The surface covered by this nanobody lay on a bacterial protein annotated as a predicted transcriptional regulator, and consisted of a serine-rich stretch of helix and the loops on either side of it. All structures and binding effects described here were predicted by a model, and none should be taken as an experimental result.

Target sequence: MITEFGKALRKLRIDRGEILKTMAEKLNMTSSYLSAIECGKRNIPSDLISKLASIYDLTEEEQEILSEARDKSLTSIEIELSTNNAFKRDLALQFARKFDDMDDELAEQILKFLNHNKEE

Starting nanobody sequence: DVQLVESGGGLVQAGGSLGLSCAASGTISNDNDMGWYRQAPGKQREMVATSTTSGITSYADSAKGRFTISRDNAKNTVYLQMNSLKPEDTAVYYCNYAFLTDNDDLVEYWGQGTQVTVSS

Co-folded model of the target and the binder:
Amino acid sequence: MITEFGKALRKLRIDRGEILKTMAEKLNMTSSYLSAIECGKRNIPSDLISKLASIYDLTEEEQEILSEARDKSLTSIEIELSTNNAFKRDLALQFARKFDDMDDELAEQILKFLNHNKEE
Amino acid sequence: DVQLVESGGGLVQAGGSLGLSCAASGTISNDNDMGWYRQAPGKQREMVATSTTSGITSYADSAKGRFTISRDNAKNTVYLQMNSLKPEDTAVYYCNYAFLTDNDDLVEYWGQGTQVTVSS
């Protein structure tokens, strides 16, 4: 099953009249490896979007579309608790415990709070 | 079905060299990718090097300049020459055989793995 990131890559190829093999060659990877990334069987390399931006001269808007698709394709995240900050550690543990029971209204409120801080 | 037989692992001192081989047998596709992945304890399996049947190769950044992948298409065998080995190269090394169906769907097979240990 293709991920949201895989769909975004396929749309980019269609818009540029290109096939999967050619994109893989430009990225210096095998077609199988690129297909695995698109299907979520391999992790998306951290530099992949920047490489695509350079190769295809992507606009900031096009890069943001890919970044959003990558974020939607994540199935898990890992938070490192090495700081020993008691508030951040407790927040992370509470979030992990409550995540599956969190309804959409609460999640939306948390997102609004986090985005407000980003704007400031 | 495809069966993969790996060989060549072992214990080596830092700075040393090892060669790995992997022979594929069974129903071999005309256009396939073969390669080496590795997994250290507590880490995810990562790509090391891959090669197409046409001889196009790809390397992880950690392998570039030290490792060389090659293949013998007549024997359906892929080789990994590992030079200037470091303790962080210690891992189980897995052979991968992969191809795409007509619909760009990934089909892949894995070897059982061979241990490489690099002592300081």
């Amino acid at each position: 099953m293709i991920t949201e990131f895989g769909k975004a890559l396929r749309k980019l190829r269609i818009d540029r009249g290109e096939i999967l093999k050619t994109m893989a060659e430009k990225l210096n990877m095998t077609s199988s490896y690129l297909s695995a990334i698109e299907c979520g069987k391999r992790n998306i390399p951290s530099d992949l979007i920047s490489k695509l931006a350079s190769i295809y001269d992507l606009t900031e808007e096009e890069q943001e579309i890919l970044s959003e698709a990558r974020d939607k394709s994540l199935t898990s995240i890992e938070i490192e608790l090495s700081t020993n900050n008691a508030f951040k550690r407790d927040l992370a543990l509470q979030f992990a415990r409550k995540f599956d029971d969190m309804d959409d209204e609460l999640a939306e409120q948390i997102l609004k709070f986090l985005n407000h801080n980003k704007e400031e | 079905d495809v069966q993969l037989v790996e060989s060549g692992g072992g214990l080596v001192q830092a700075g040393g060299s090892l060669g790995l081989s992997c022979a594929a047998s069974g129903t071999i596709s005309n256009d396939n990718d073969m390669g080496w992945y590795r997994q250290a304890p507590g880490k995810q399996r990562e790509m090391v090097a891959t090669s197409t049947t046409s001889g196009i190769t790809s390397y992880a950044d950690s392998a570039k300049g030290r490792f060389t992948i090659s293949r013998d298409n007549a024997k359906n065998t892929v080789y990994l020459q590992m030079n200037s080995l470091k303790p962080e190269d210690t891992a189980v090394y897995y052979c991968n055989y992969a191809f795409l169906t007509d619909n760009d769907d990934l089909v892949e097979y894995w070897g059982q793995g061979t241990q490489v240990t690099v002592s300081s």

Residues are numbered sequentially along each chain, not by an antibody scheme. In the starting model, binder D33 in CDR1 sat where target T30 led into the helix, while CDR3 lay along target S31, S32, S35 and A36. Binder S58 in CDR2 hydrogen-bonded to the backbone of target N28. The framework also took part, with binder Y37 and M47 against target Y33, binder Y37 and W110 against target R42, and binder Q44 hydrogen-bonded to target N43. Each round was compared with the parent sequence, meaning the best design up to that point.

## Round 1: D104Q

Binder D104 in CDR3, whose backbone hydrogen-bonded to target S35, was replaced by the longer, neutral glutamine. Predicted binding was reduced, and the substitution was dropped. The variant could not be placed reliably on the target. Since glutamine can make the same backbone bond, the aspartate side chain probably contributed something of its own.

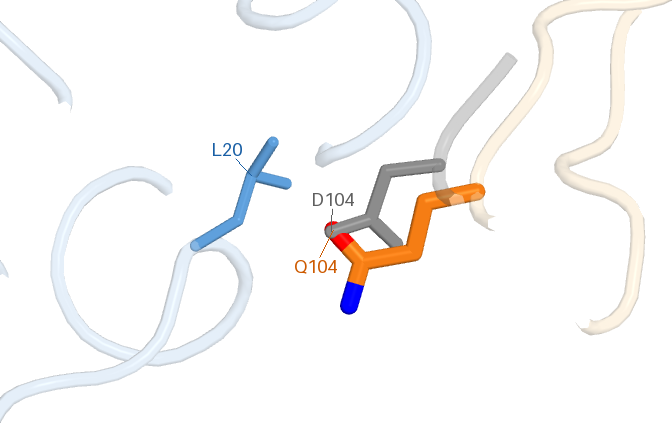
D104Q near target L20, with the old side chain in gray, the new one in orange and the target residue in blue. Each close-up shows one of several predicted models, with close polar atoms joined by dashes; the text follows the consensus of the predictions, so the two can differ.

## Round 2: D104N

The same aspartate, with its backbone bond to target S35, became asparagine, which has nearly the same shape but no charge. This variant was predicted to bind worse and was set aside. Its position was uncertain, but the cost of both amides suggested that the negative charge mattered.

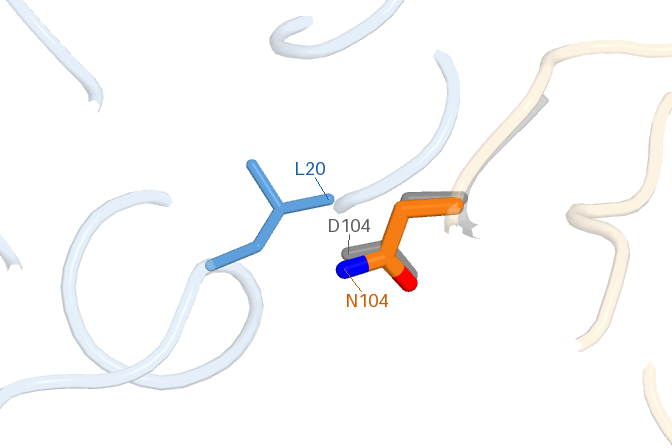
Binder substitution D104N, shown with target L20.

## Round 3: L106A/E108G

Two CDR3 side chains were cut back together: binder L106, which rested on target S32 and A36, and binder E108, which formed a salt bridge with target R42. The modelled interface deteriorated sharply, and the parent sequence stayed as it was. No dependable pose emerged. Lost packing, lost charge pairing or a more flexible loop could each have been responsible.

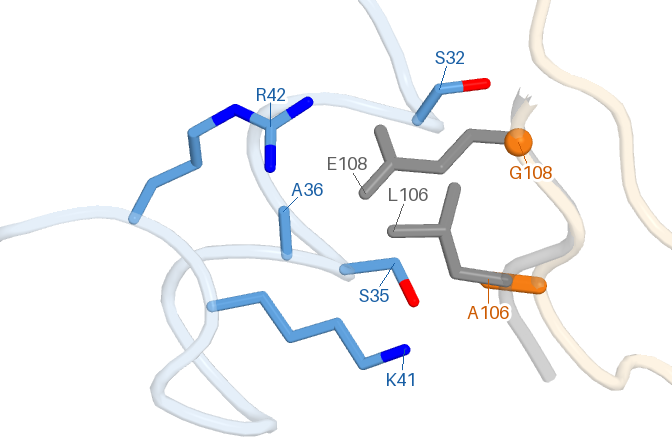
L106A/E108G with target S32, S35, A36, K41 and R42.

## Round 4: D33S

Serine replaced binder D33, which lay against target T30 and S32 and hydrogen-bonded to both the backbone and the side chain of S32. Predicted binding was greatly reduced, so the aspartate stayed. The model found no convincing arrangement for the variant. A carboxylate suits the exposed backbone NH groups at the start of a helix, and serine probably lacked the reach and charge to take its place.

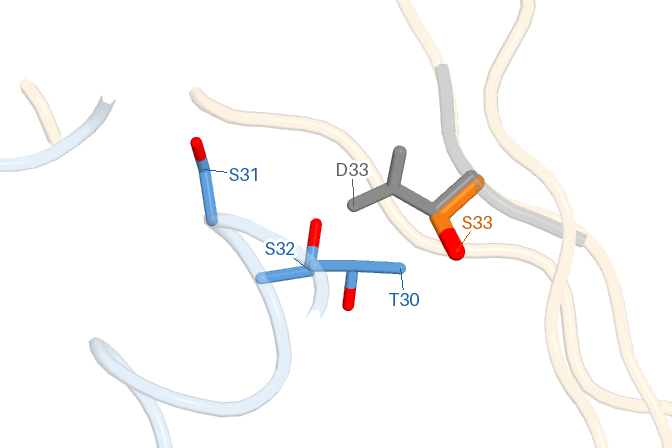
D33S beside target T30, S31 and S32.

## Round 5: A98T/D104F

In CDR3, binder A98, which only grazed target S32, became threonine, and binder D104, bonded through its backbone to target S35, became phenylalanine. The pair was predicted to bind much worse and was discarded. New contacts could not be assigned. The result fitted the earlier cost of removing the charge at 104, although the branched threonine may also have contributed.

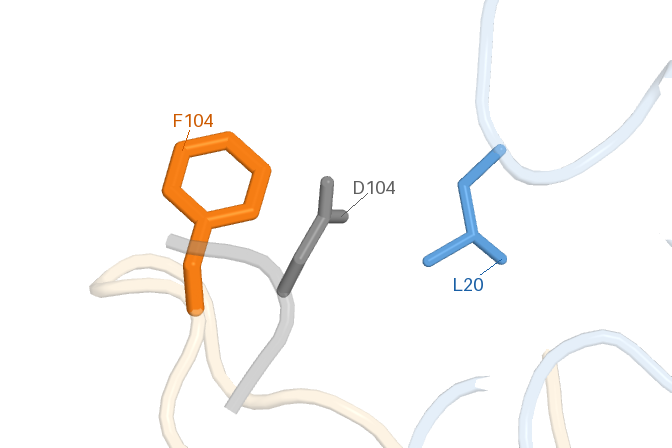
The D104F substitution, drawn with target L20.

## Round 6: A98D

Binder A98 was changed alone, putting an aspartate where a methyl group had brushed target S32. The modelled interface deteriorated, and alanine was retained. With no trustworthy pose, the reason could only be inferred: a larger, charged group may have fitted poorly so close to the helix.

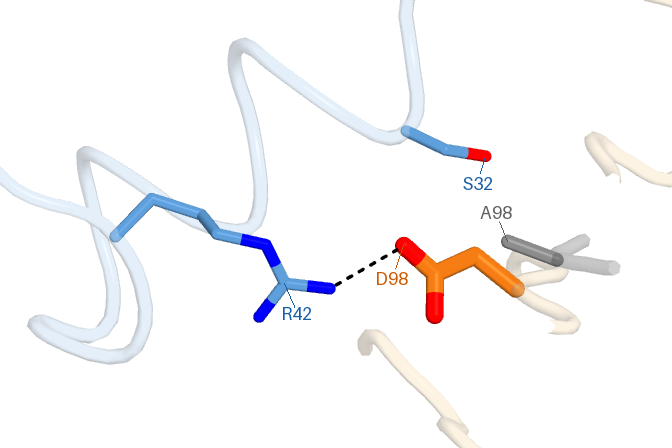
A98D with target S32 and R42.

## Round 7: D33G

Glycine removed the side chain of binder D33, which had touched target T30 and hydrogen-bonded to target S32. The variant was predicted to bind far worse and was not kept. Its placement was unresolved. As with serine, loss of the carboxylate was the likeliest cause, perhaps compounded by a looser CDR1.

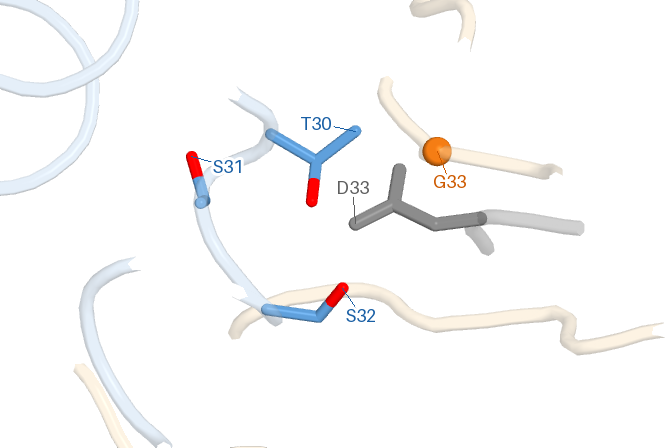
D33G next to target T30, S31 and S32.

## Round 8: A98H

A histidine ring took the place of the binder A98 methyl group, at the edge of contact with target S32. Predicted binding was strongly reduced, leaving the parent sequence in place. The model gave no firm pose. Together with A98D, this suggested that the position had little room for a larger polar side chain.

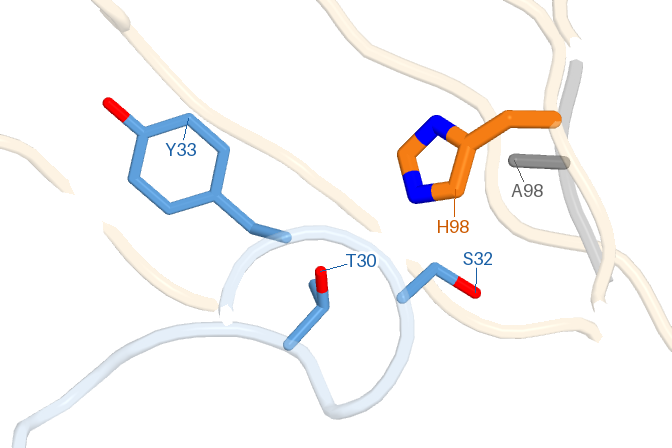
A98H with target T30, S32 and Y33.

## Round 9: L106Q/E108Q

Glutamine replaced both binder L106, which contacted target S32 and A36, and binder E108, the charge partner of target R42. A large deterioration of the modelled interface followed, and neither substitution was kept. The new contacts were uncertain. Since these side chains roughly preserved size, hydrophobicity at 106, charge at 108, or both seemed to matter.

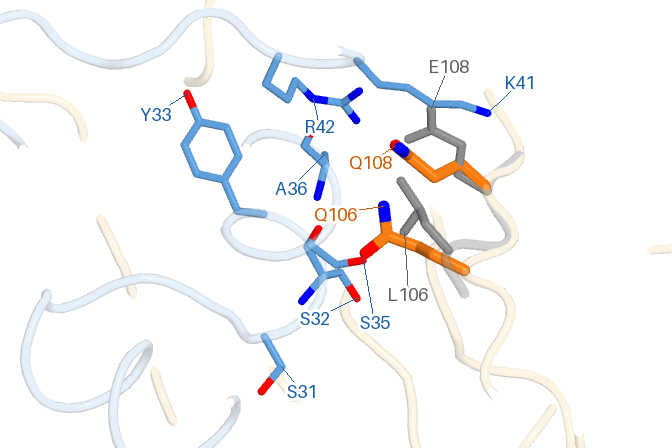
L106Q/E108Q among target residues including S32, A36 and R42.

## Round 10: D33N/F99W

Binder D33, the hydrogen-bond partner of target S32, became asparagine, while binder F99 in CDR3, which scarcely reached that serine, became tryptophan. Predicted binding was reduced, and the starting design remained the parent sequence. The complex was not modelled with confidence. A neutral amide may have suited the helix start less well, but its effect could not be separated from that of the larger ring.

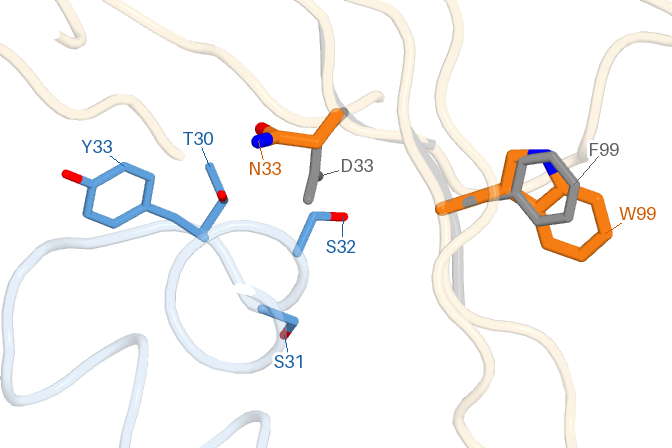
D33N/F99W with target T30, S31, S32 and Y33.

## Round 11: L100Q

Binder L100 in CDR3, which leaned on target S31, was exchanged for glutamine. The modelled interface improved, and this variant became the parent sequence.

The nanobody shifted on the target. Binder Q100 now lay against target I19 and L20 and hydrogen-bonded to the backbone of target K21. Binder D33 gained a bond to the backbone of target S31, and binder T50 in CDR2 gained packing and a hydrogen bond with target T30. In exchange, binder Y37 lost its contacts with target R42, and binder Q44 its bond to target N43. Glutamine probably helped because its amide could bond to exposed backbone, as leucine cannot, although the gain may have come from the whole rearrangement.

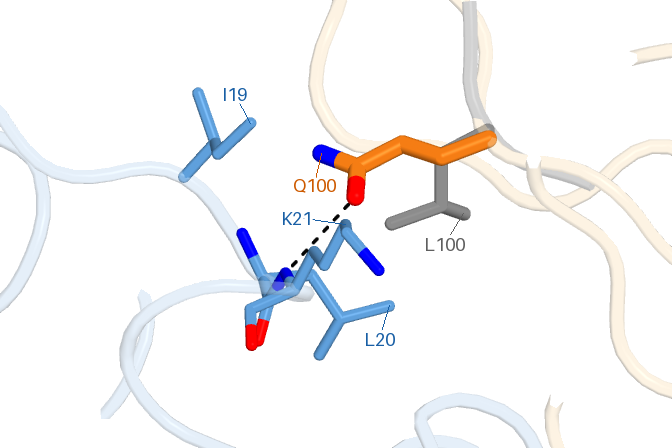
L100Q with target I19, L20 and K21.

## Round 12: F99E

Glutamate replaced binder F99, which had no consistent target contact in the shifted pose. The variant was predicted to bind better, and F99E was carried forward with L100Q. E99 made no lasting contact either, so direct interactions did not explain the gain.

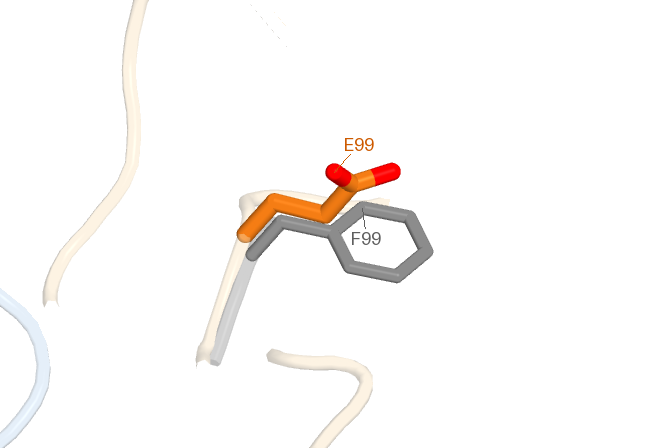
F99E, with no target residue near enough to be drawn.

## Round 13: T50N

Binder T50, which hydrogen-bonded to target T30 and fitted against target T30 and S32, became asparagine. Predicted binding was greatly reduced, and threonine was kept. N50 still touched target T30 but lost the hydrogen bond and the S32 contact. Binder M47 also came away from target S32, while binder I56 picked up target N28. Threonine's compact pairing of hydroxyl and methyl groups apparently allowed bonding and packing that asparagine could not reproduce.

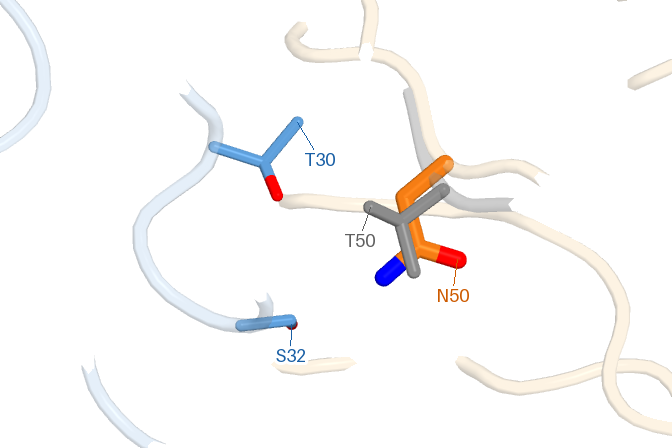
T50N beside target T30 and S32.

## Round 14: T52S/N103A

Binder T52 in CDR2, which rested against target T30, was trimmed to serine, and binder N103 in CDR3, which had no stable target contact, became alanine. Predicted binding was improved, and both substitutions entered the parent sequence.

S52 only skimmed target T30, and A103 still had no regular partner. Elsewhere, binder I56 settled against target T30 and binder L106 against target S32, while binder D105 lost a salt bridge to target R10. Smaller side chains may have let the loops seat more closely, but neither substitution could be credited alone.

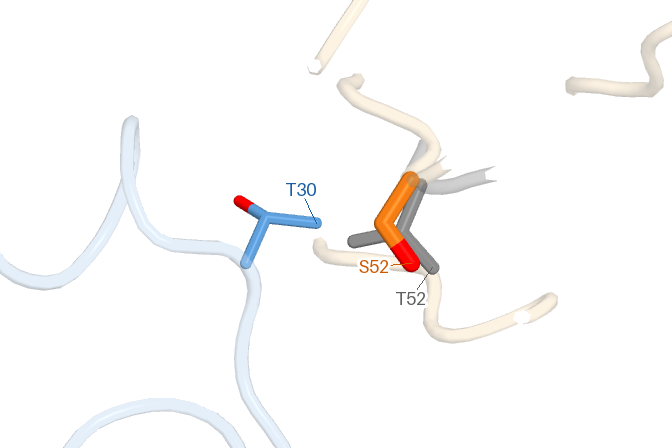
The T52S substitution next to target T30.

## Round 15: D33L/Y59G

Leucine replaced binder D33, by now hydrogen-bonded to the backbone of target S31 and S32 and to the S32 hydroxyl. Glycine replaced binder Y59 in CDR2, which made glancing contact with target Y33 and R42. The modelled interface deteriorated severely, and the pair was rejected. No reliable pose remained. Leucine's side chain cannot accept hydrogen bonds, a plausible cause, though removing the tyrosine may also have unsettled CDR2.

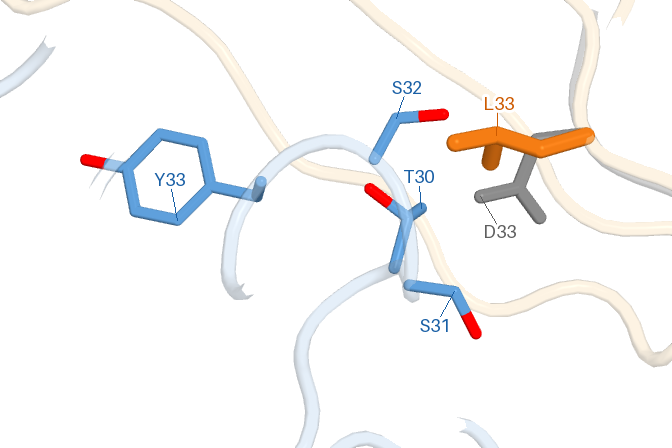
The D33L substitution with target T30, S31, S32 and Y33.

## Round 16: D33Y/S52N

Binder D33, bonded to target S31 and S32, became tyrosine, and binder S52, in light contact with target T30, became asparagine. This design was predicted to bind much worse, so the parent sequence stood. Its contacts could not be established. Beyond losing the carboxylate, it may have crowded the area around target T30 with larger side chains.

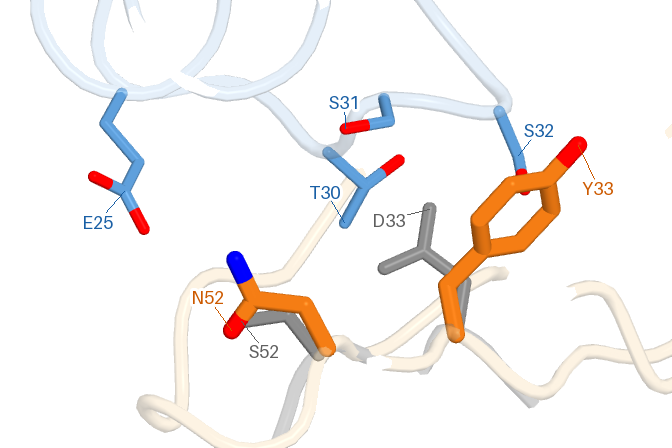
D33Y/S52N with target E25, T30, S31 and S32.

## Round 17: D33N/A98F

Asparagine replaced binder D33 at its bonds to target S31 and S32, and phenylalanine replaced binder A98, which just reached target S32. Predicted binding was sharply reduced, and neither substitution was adopted. The model did not settle on a pose. Lost charge at 33 and added bulk at 98 were both consistent with earlier losses, and their shares remained unknown.

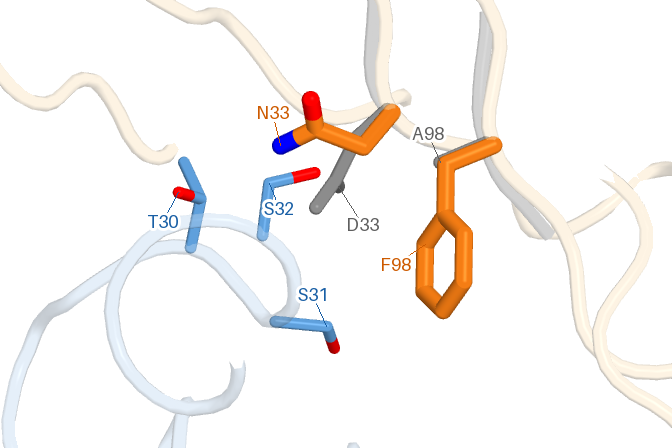
D33N/A98F with target T30, S31 and S32.

## The resulting design

The best design came from round 14 and carried T52S/F99E/L100Q/N103A. It was predicted to bind far better than the starting nanobody, and its interface was modelled with confidence.

Final sequence: DVQLVESGGGLVQAGGSLGLSCAASGTISNDNDMGWYRQAPGKQREMVATSSTSGITSYADSAKGRFTISRDNAKNTVYLQMNSLKPEDTAVYYCNYAEQTDADDLVEYWGQGTQVTVSS

Around the central contacts with target T30, S31 and S32, binder D31 formed a salt bridge with target K21. Binder D104 paired with target R13, lay against target I19 and L20, and hydrogen-bonded to the L20 backbone. Binder I56 covered target E25, M29 and T30, binder M47 and S58 met target Y33, and binder L106 spanned target L20, S31, S32 and S35.

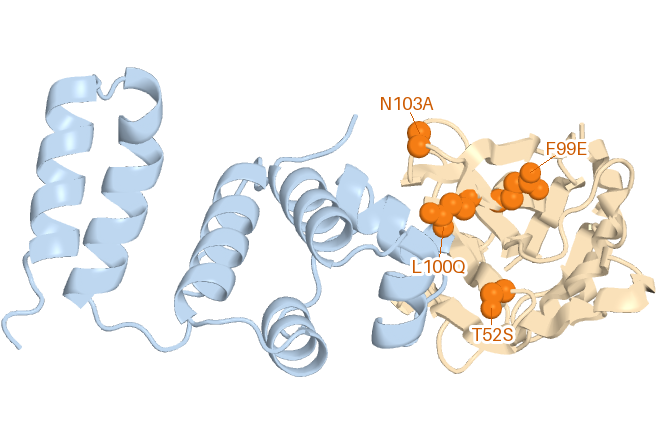
The whole final complex, with the target in pale blue, the binder in pale orange and side chains that differ from the start as orange spheres.

## What this target wants from a binder

The predictions favored polar side chains placed against exposed target backbone, with close packing around them. Aspartate at binder position 33 engaged the helix start at target S31 and S32, and glutamine at 100 reached the backbone of target K21. Threonine at binder position 50 both bonded to and packed against target T30. Aspartate was also preferred at 104, although alternatives were tried only before the pose shifted.

Leucine at binder position 106 supplied packing in both the starting and final models. It was only ever changed together with binder E108, whose salt bridge was not among the final contacts. Glutamate was favored over phenylalanine at 99 for no evident structural reason, and binder S52 and A103 were favored as a pair.

The predictions argued against replacing binder D33, since every variant lacking it lost ground. They also disfavored neutralizing binder D104, putting asparagine at 50, and enlarging the small alanine at 98.